Client: What surface does this minibinder cover on its target, the HTH-type transcriptional regulator BetI from Pseudovibrio?

The target sequence is: MKGTTKASRTQHRILEAAIDYVQAQGGGQFSLDAIAKHAGVSKGGLLYNFPSKQALIRSMVQYHVDGTRDNIATEEQKLADDPYRHKLMRAFLKGLCSKFKEDNKAASGMLAAIADDPSLLDPVRVFHKDMYARIQDESEDPELATLVYLAVEGIHSNGMFQVLDEDQLNVEEQLERMFEILK

The 70-residue starting design is: GSSSFEVFLEFNVLFSAFARAVIDGDLDRAERILDAMERLARENGAPEYRKQIAALYRFLRRLRRRRRRR

Predicted structure:
């Protein structure tokens, strides 16, 4: 039923290429010239679709948030008949678990721009507000669920702010431990 | 004595607060939280956080210099 215009498909293609490029590069800065080259478009073509680096970054942030919501919803469906507590937070952990390293690389690449324009994080702020409200409303033990949620946010931020060896933190085992205490 | 897992949770809750302070532009608060993270690791004998804490102090110093040039 939904139609896709040629312009909309082009924007989607550029956006996916930009996210792929930033994830592959890891931390550091990226340029619109490099993104256009990776996406196979001219710089003018890129700017027609995303008039500024800020507009592109805002779209990348929104894409990430939308993907996170979809992952959580998918994991919630998998837990529909599960007998244990805290289905929302356990779904949140599962939806994020396999992507922490990739998410950290993309987030690190955008950190300088976000520091210059914090409004680029408005989609993230909306996500956090919604998630916090759901945790309070849906959790059997809201204090435990909130602790885990904040700890996960910290783990996510850790990669964004530094490039130290995350293997020393044993993040995957700690996430599994969090999953188990929520049961 | 806190277990390794309890220290991990508390450290990352503090890190969440640090990140929010940085994003809010409140670098004095960010530094106070980072000081608390350093204290947590030291008091619990958790040297595995030492490199992260050092990198965060370096990041905060760079960010303070960047703001002064505006």
């Amino acid at each position: 039923m939904k139609g896709t215009t040629k312009a909309s498909r082009t924007q989607h293609r550029i956006l996916e290429a930009a996210i792929d490029y930033v994830q592959a590069q890891g931390g550091g800065q990226f340029s619109l010239d490099a993104i256009a080259k990776h996406a196979g478009v001219s710089k003018g073509g890129l700017l027609y679709n995303f008039p500024s680096k800020q507009a592109l970054i805002r779209s990348m942030v929104q894409y990430h948030v939308d993907g996170t919501r979809d992952n959580i919803a998918t994991e919630e469906q998998k837990l529909a008949d599960d007998p244990y507590r805290h289905k929302l937070m356990r779904a949140f952990l599962k939806g994020l678990c396999s992507k922490f390293k990739e998410d950290n690389k993309a987030a690190s690449g955008m950190l300088a721009a976000i520091a210059d324009d914090p409004s680029l994080l408005d989609p993230v702020r909306v996500f956090h507000k919604d998630m916090y409200a759901r945790i309070q409303d849906e959790s059997e033990d809201p204090e435990l669920a909130t602790l885990v949620y904040l700890a996960v946010e910290g783990i996510h931020s850790n990669g964004m702010f530094q490039v130290l060896d995350e293997d020393q933190l044993n993040v995957e085992e700690q996430l599994e431990r969090m999953f188990e205490i929520l049961k | 004595g806190s277990s390794s897992f309890e220290v991990f949770l508390e450290f990352n809750v503090l890190f969440s607060a640090f990140a929010r302070a940085v994003i809010d532009g409140d670098l004095d608060r960010a530094e106070r939280i980072l000081d608390a993270m350093e204290r947590l690791a030291r008091e619990n004998g958790a040297p595995e956080y030492r490199k992260q804490i050092a990198a965060l102090y370096r990041f905060l110093r760079r960010l303070r210099r960047r703001r002064r040039r505006r």

Consultant: Its first and third helices cover a mostly helical, largely hydrophobic patch with some charged and polar groups. All structures and outcomes here are computed predictions, so real binding may differ.

Client: Changes are in the binder, the residues they touch are the target's, and the baseline is the best design so far. The first trial makes F8L and Q52A. F8 touches I155, Q174 and M178; Q52 touches L164 and hydrogen-bonds to N158. Harmful or helpful?

Consultant: Very harmful, the prediction suggests. The binder cannot be placed reliably, so no new contacts explain why.

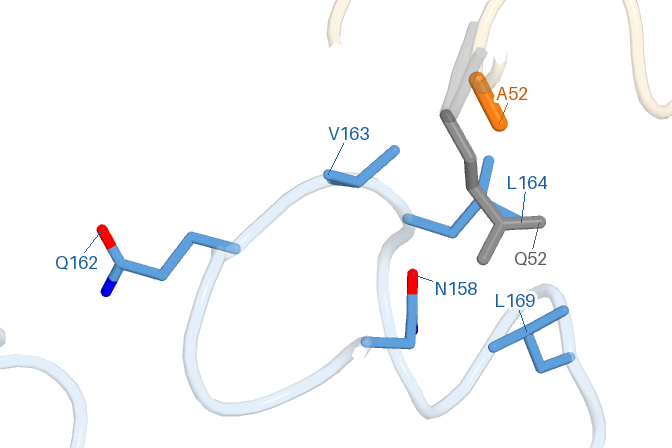
Q52A near target N158 and L164, with the old side chain gray, the new one orange and target residues blue. The close-ups each come from a single predicted structure, whose polar contacts are dashed; the discussion ignores those that don't recur across predictions.

Client: L56 rests on target F161, and R66 forms a salt bridge with D116. Would L56A with R66P be a gain or a loss?

Consultant: A large predicted loss, with no dependable binding arrangement. Alanine may give up packing, and proline may disturb the third helix.

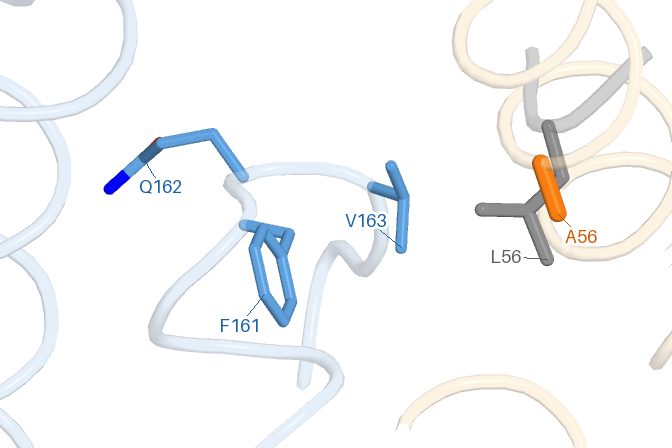
L56A beside target F161 and V163.

Client: Take F8Y, F15L and F59P. F8 meets I155, Q174 and M178; F15 meets G154, S157, N158 and F161; F59 meets L111 and F161. Is this variant worse than the baseline?

Consultant: Yes, it is predicted to be far worse. Its placement is uncertain, and no one change can be blamed.

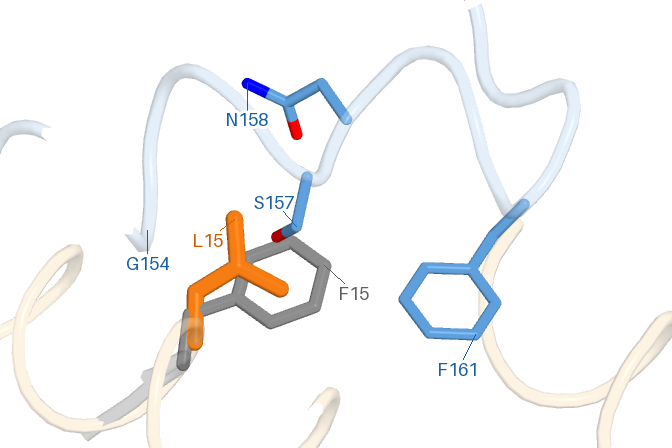
F15L among target G154, S157, N158 and F161.

Client: What is the effect of F5I, F15Y and R70K? F5 touches R177, M178 and I181, F15 lies between G154 and F161, and R70 pairs with D116.

Consultant: Negative, as modelled. I5 loses M178, Y15 hydrogen-bonds to N158 but loses F161, and K70 has no lasting partner. The new bond probably cannot repay the lost contacts.

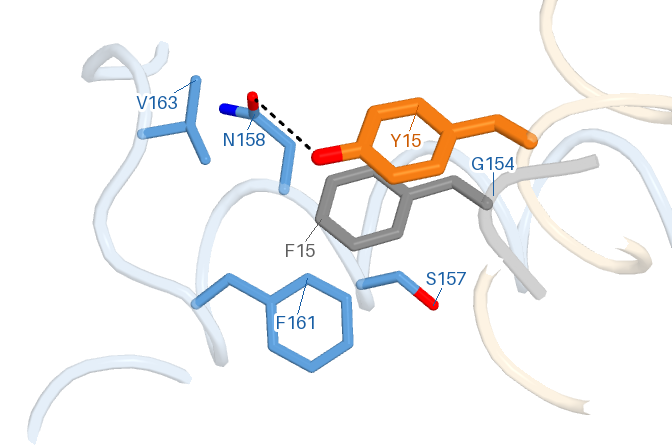
F15Y near target N158 and F161.

Client: N12 touches A151, G154 and I155, hydrogen-bonding to the I155 backbone, while Q52 engages N158 and L164. Is the variant with N12A and Q52P a stronger or weaker binder?

Consultant: Stronger, by prediction, so it becomes the baseline. A12 fits against A151 and I155, and P52 against V163 and L164. The binder's F11 and F15 also reach L164. Both hydrogen bonds disappear, suggesting that nonpolar fit matters more here.

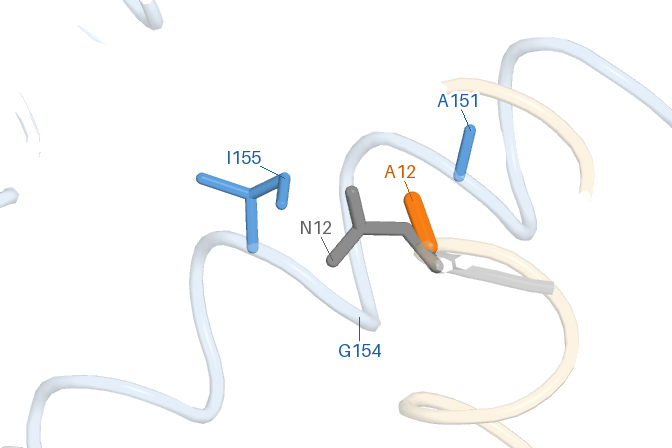
N12A facing target A151, G154 and I155.

Client: Do V13A, S16G and I23F strengthen or weaken the complex? V13 touches L150 and A151, and S16 grazes L150, E153 and G154. I23 meets L121 and M160, with a backbone hydrogen bond to R125.

Consultant: They are expected to strengthen it, and all carry forward. Their own partners stay the same, so those contacts don't explain the gain. The binder's L9 does reach L147 and V148, perhaps because smaller side chains let the first helix settle closer.

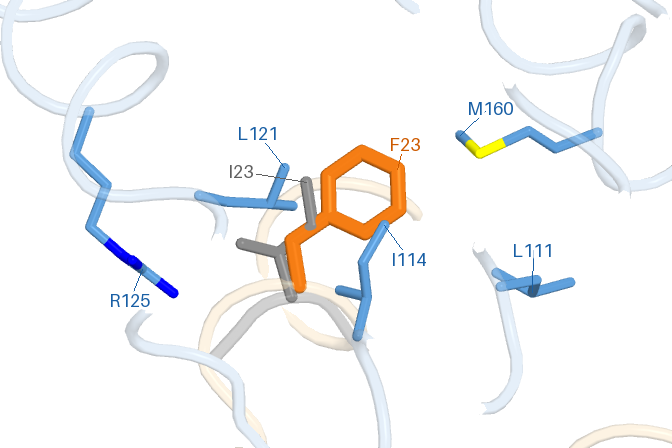
I23F near target L121, R125 and M160.

Client: R20 touches H128 and L150 and forms a salt bridge with E153, while F59 touches L111 and F161. Are R20F and F59I harmful or helpful?

Consultant: Helpful, going by the prediction, and both join the baseline. F20 keeps the same neighbours without the salt bridge, and I59 keeps only F161. An aromatic ring may suit the surface around H128 and L150 better than a flexible, charged chain.

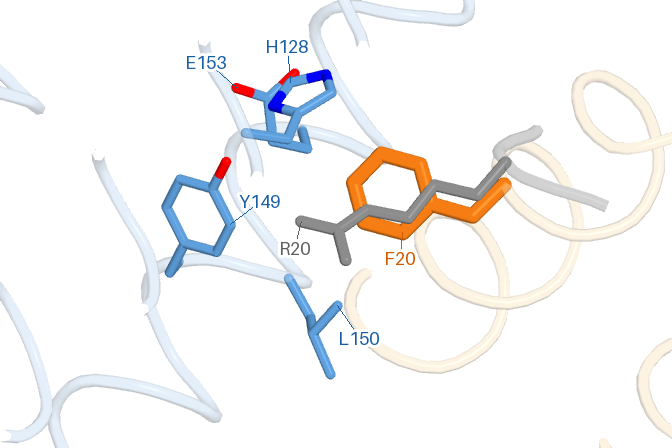
R20F beside target H128, L150 and E153.

Client: Would F15S with R66S be a gain or a loss? F15 now contacts G154, N158, F161, V163 and L164, and R66 touches A112 and pairs with D116.

Consultant: A large computed loss. S15 keeps G154 and hydrogen-bonds to N158 but leaves the hydrophobic cluster, while S66 only brushes A115. Lost ring packing and the missing salt bridge could both contribute.

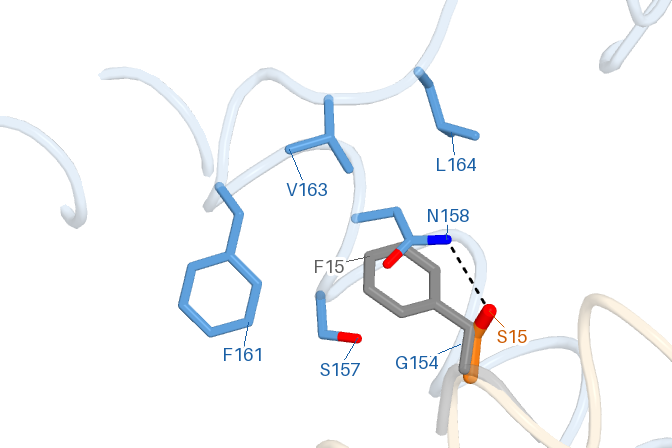
F15S among target G154, N158, F161, V163 and L164.

Client: With F15 in that cluster and L56 against F161 and V163, is the variant with F15N and L56V worse than the baseline?

Consultant: Yes, it is modelled as worse. N15 hydrogen-bonds to the G154 backbone, and both new residues touch V163, but neither reaches F161. Again, a polar bond seems a poor substitute for covering that ring.

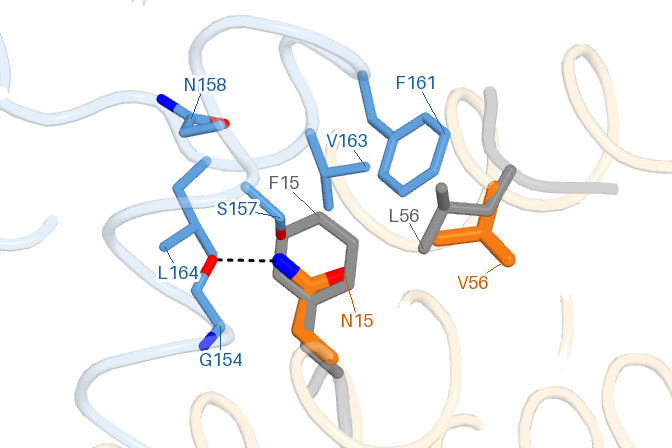
F15N and L56V near target G154, F161 and V163.

Client: A13 sits on L150 and A151, and F20 on H128, L150 and E153. What is the effect of the reversions A13V and F20R?

Consultant: Negative, in the prediction. V13 keeps both partners, but the binder's L9 loses L147 and V148, and R20 merely skims L150 without regaining its salt bridge. Valine's bulk may hold the helix away.

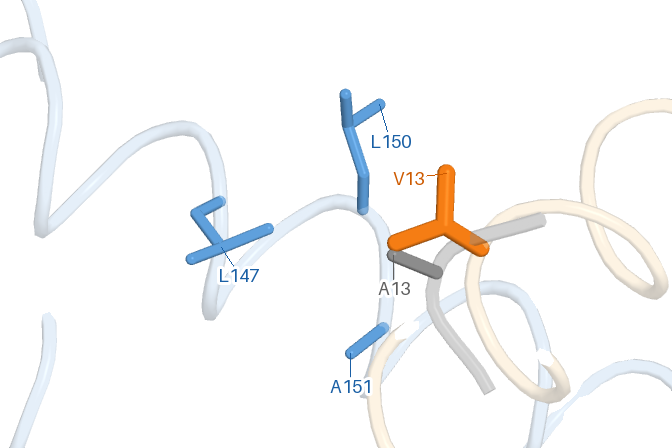
A13V facing target L147, L150 and A151.

Client: Do L9F, A13Q and A17S make a stronger or weaker binder? L9 contacts L147, V148 and M178, A13 contacts L150 and A151, and A17 just reaches L150.

Consultant: Much weaker, as computed, with no trustworthy placement to inspect. Crowding at positions 9 and 13 is one possible cause.

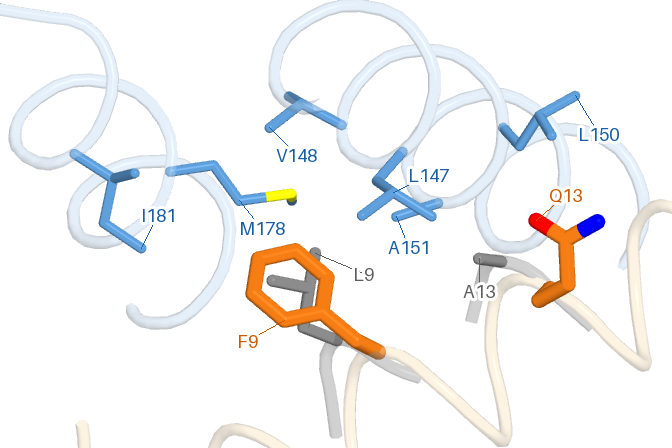
L9F and A13Q near target L147, V148, L150, A151 and M178.

Client: F5 lies against Q174, R177, M178 and I181, and L9 against L147, V148 and M178. Do F5V and L9A strengthen or weaken the complex?

Consultant: They are predicted to weaken it greatly. V5 retains only R177, and A9 makes faint contact with L147, A151 and M178. This end of the helix apparently needs larger hydrophobic side chains to reach the target.

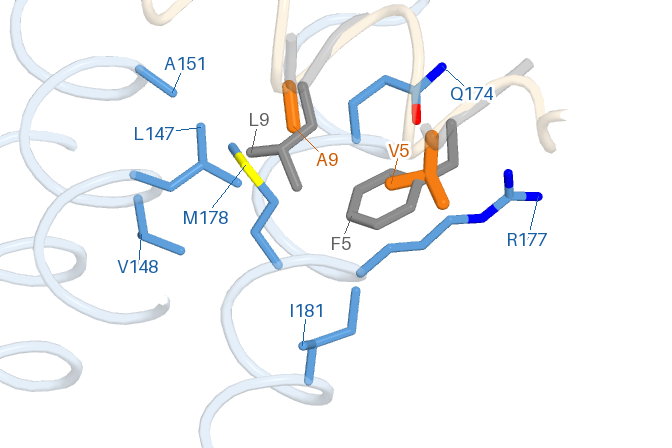
F5V and L9A near target L147, R177, M178 and I181.

Client: Are A13Y and R66L harmful or helpful? A13 faces L150 and A151, and R66 engages A112 and D116.

Consultant: Very harmful, as modelled. Y13 touches L147 and L150 but not A151, and L66 makes no consistent contact. Tyrosine may be too large for the site, and leucine cannot pair with the charge on D116.

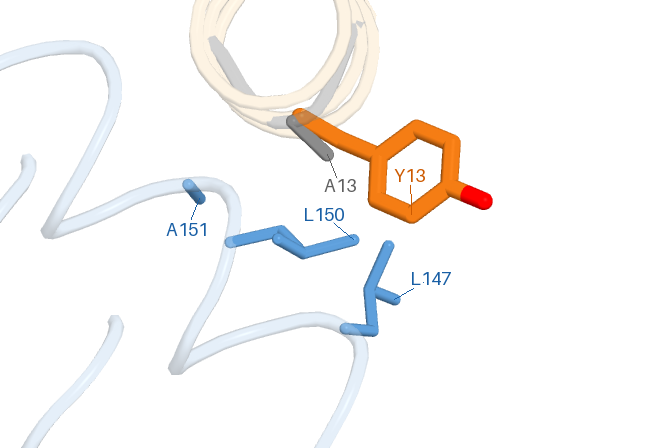
A13Y beside target L147, L150 and A151.

Client: G16 lightly contacts L150, E153 and G154, and L56 covers F161 and V163. Would G16H with L56I be a gain or a loss?

Consultant: An expected loss. H16 rests on H128, L150 and E153, but I56 loses F161, and the binder's L9, A12 and A13 lose V148, I155 and A151 respectively. Filling position 16 may displace the rest of the helix.

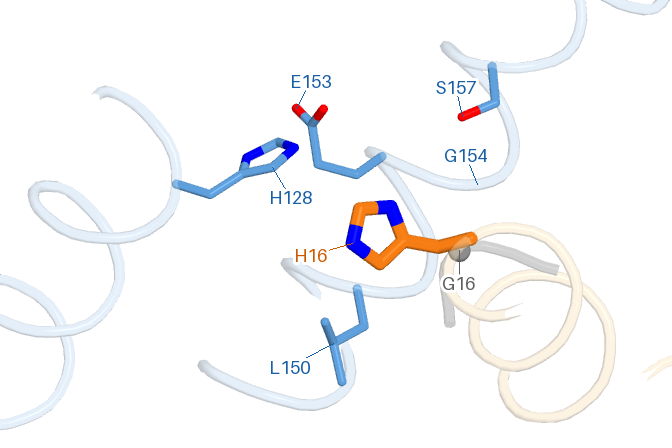
G16H near target H128, L150 and E153.

Client: G16 lies near E153 and G154, and F20 on H128, L150 and E153. Is the variant with G16E and F20L worse than the baseline?

Consultant: Yes, predicted binding is worse. E16 touches L150 and hydrogen-bonds to S157, but puts its negative charge beside E153, while L20 hardly reaches H128. Repulsion and lost packing are both plausible causes.

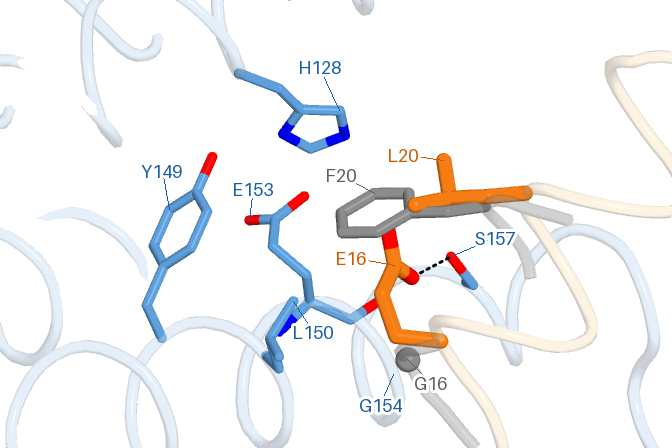
G16E and F20L near target H128, L150, E153 and S157.

Client: What is the effect of F15S, F18M and F23Y? All three phenylalanines touch target F161. F15 also covers its cluster, and F23 meets L121, M160 and R125.

Consultant: Strongly negative, by prediction. S15 hydrogen-bonds to N158 and Y23 to E153, while M18 finds no stable partner. None touches F161, and uncovering it probably contributes to the loss.

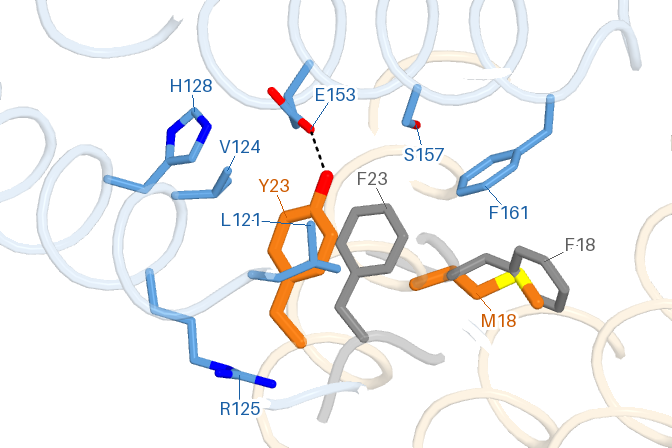
F23Y and F18M near target L121, R125, E153 and F161.

Client: Which design is best overall?

Consultant: The one carrying N12A, V13A, S16G, R20F, I23F, Q52P and F59I. It is predicted to bind far better than the start, with a confidently modelled interface.

Its sequence is: GSSSFEVFLEFAALFGAFAFAVFDGDLDRAERILDAMERLARENGAPEYRKPIAALYRILRRLRRRRRRR

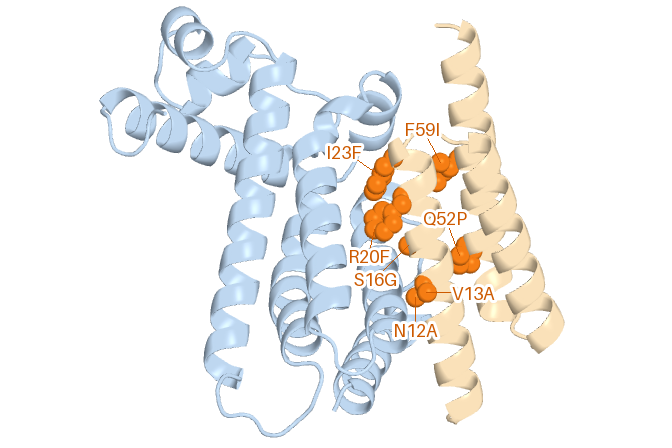
The whole final complex, with the target pale blue, the binder pale orange and side chains that differ from the start as orange spheres.

Client: So what does this target want from a binder?

Consultant: The changes always come in groups, so individual preferences are inferences. The predictions favor a first helix that combines large and small side chains. Bulky, hydrophobic F5, F8 and L9 surround target M178, and aromatic F20 covers target H128 and L150. Between them, small A12, A13 and G16 face the target helix from L150 to I155.

They also favor enclosing target F161 with the binder's F15, F18, F23, L56 and I59, placing nonpolar P52 against target V163 and L164, and keeping R66 and R70 near target D116. They disfavor shrinking positions 5 and 9, enlarging 13 or 16, putting negative charge beside target E153, and trading hydrophobic packing for hydrogen bonds, especially at position 15.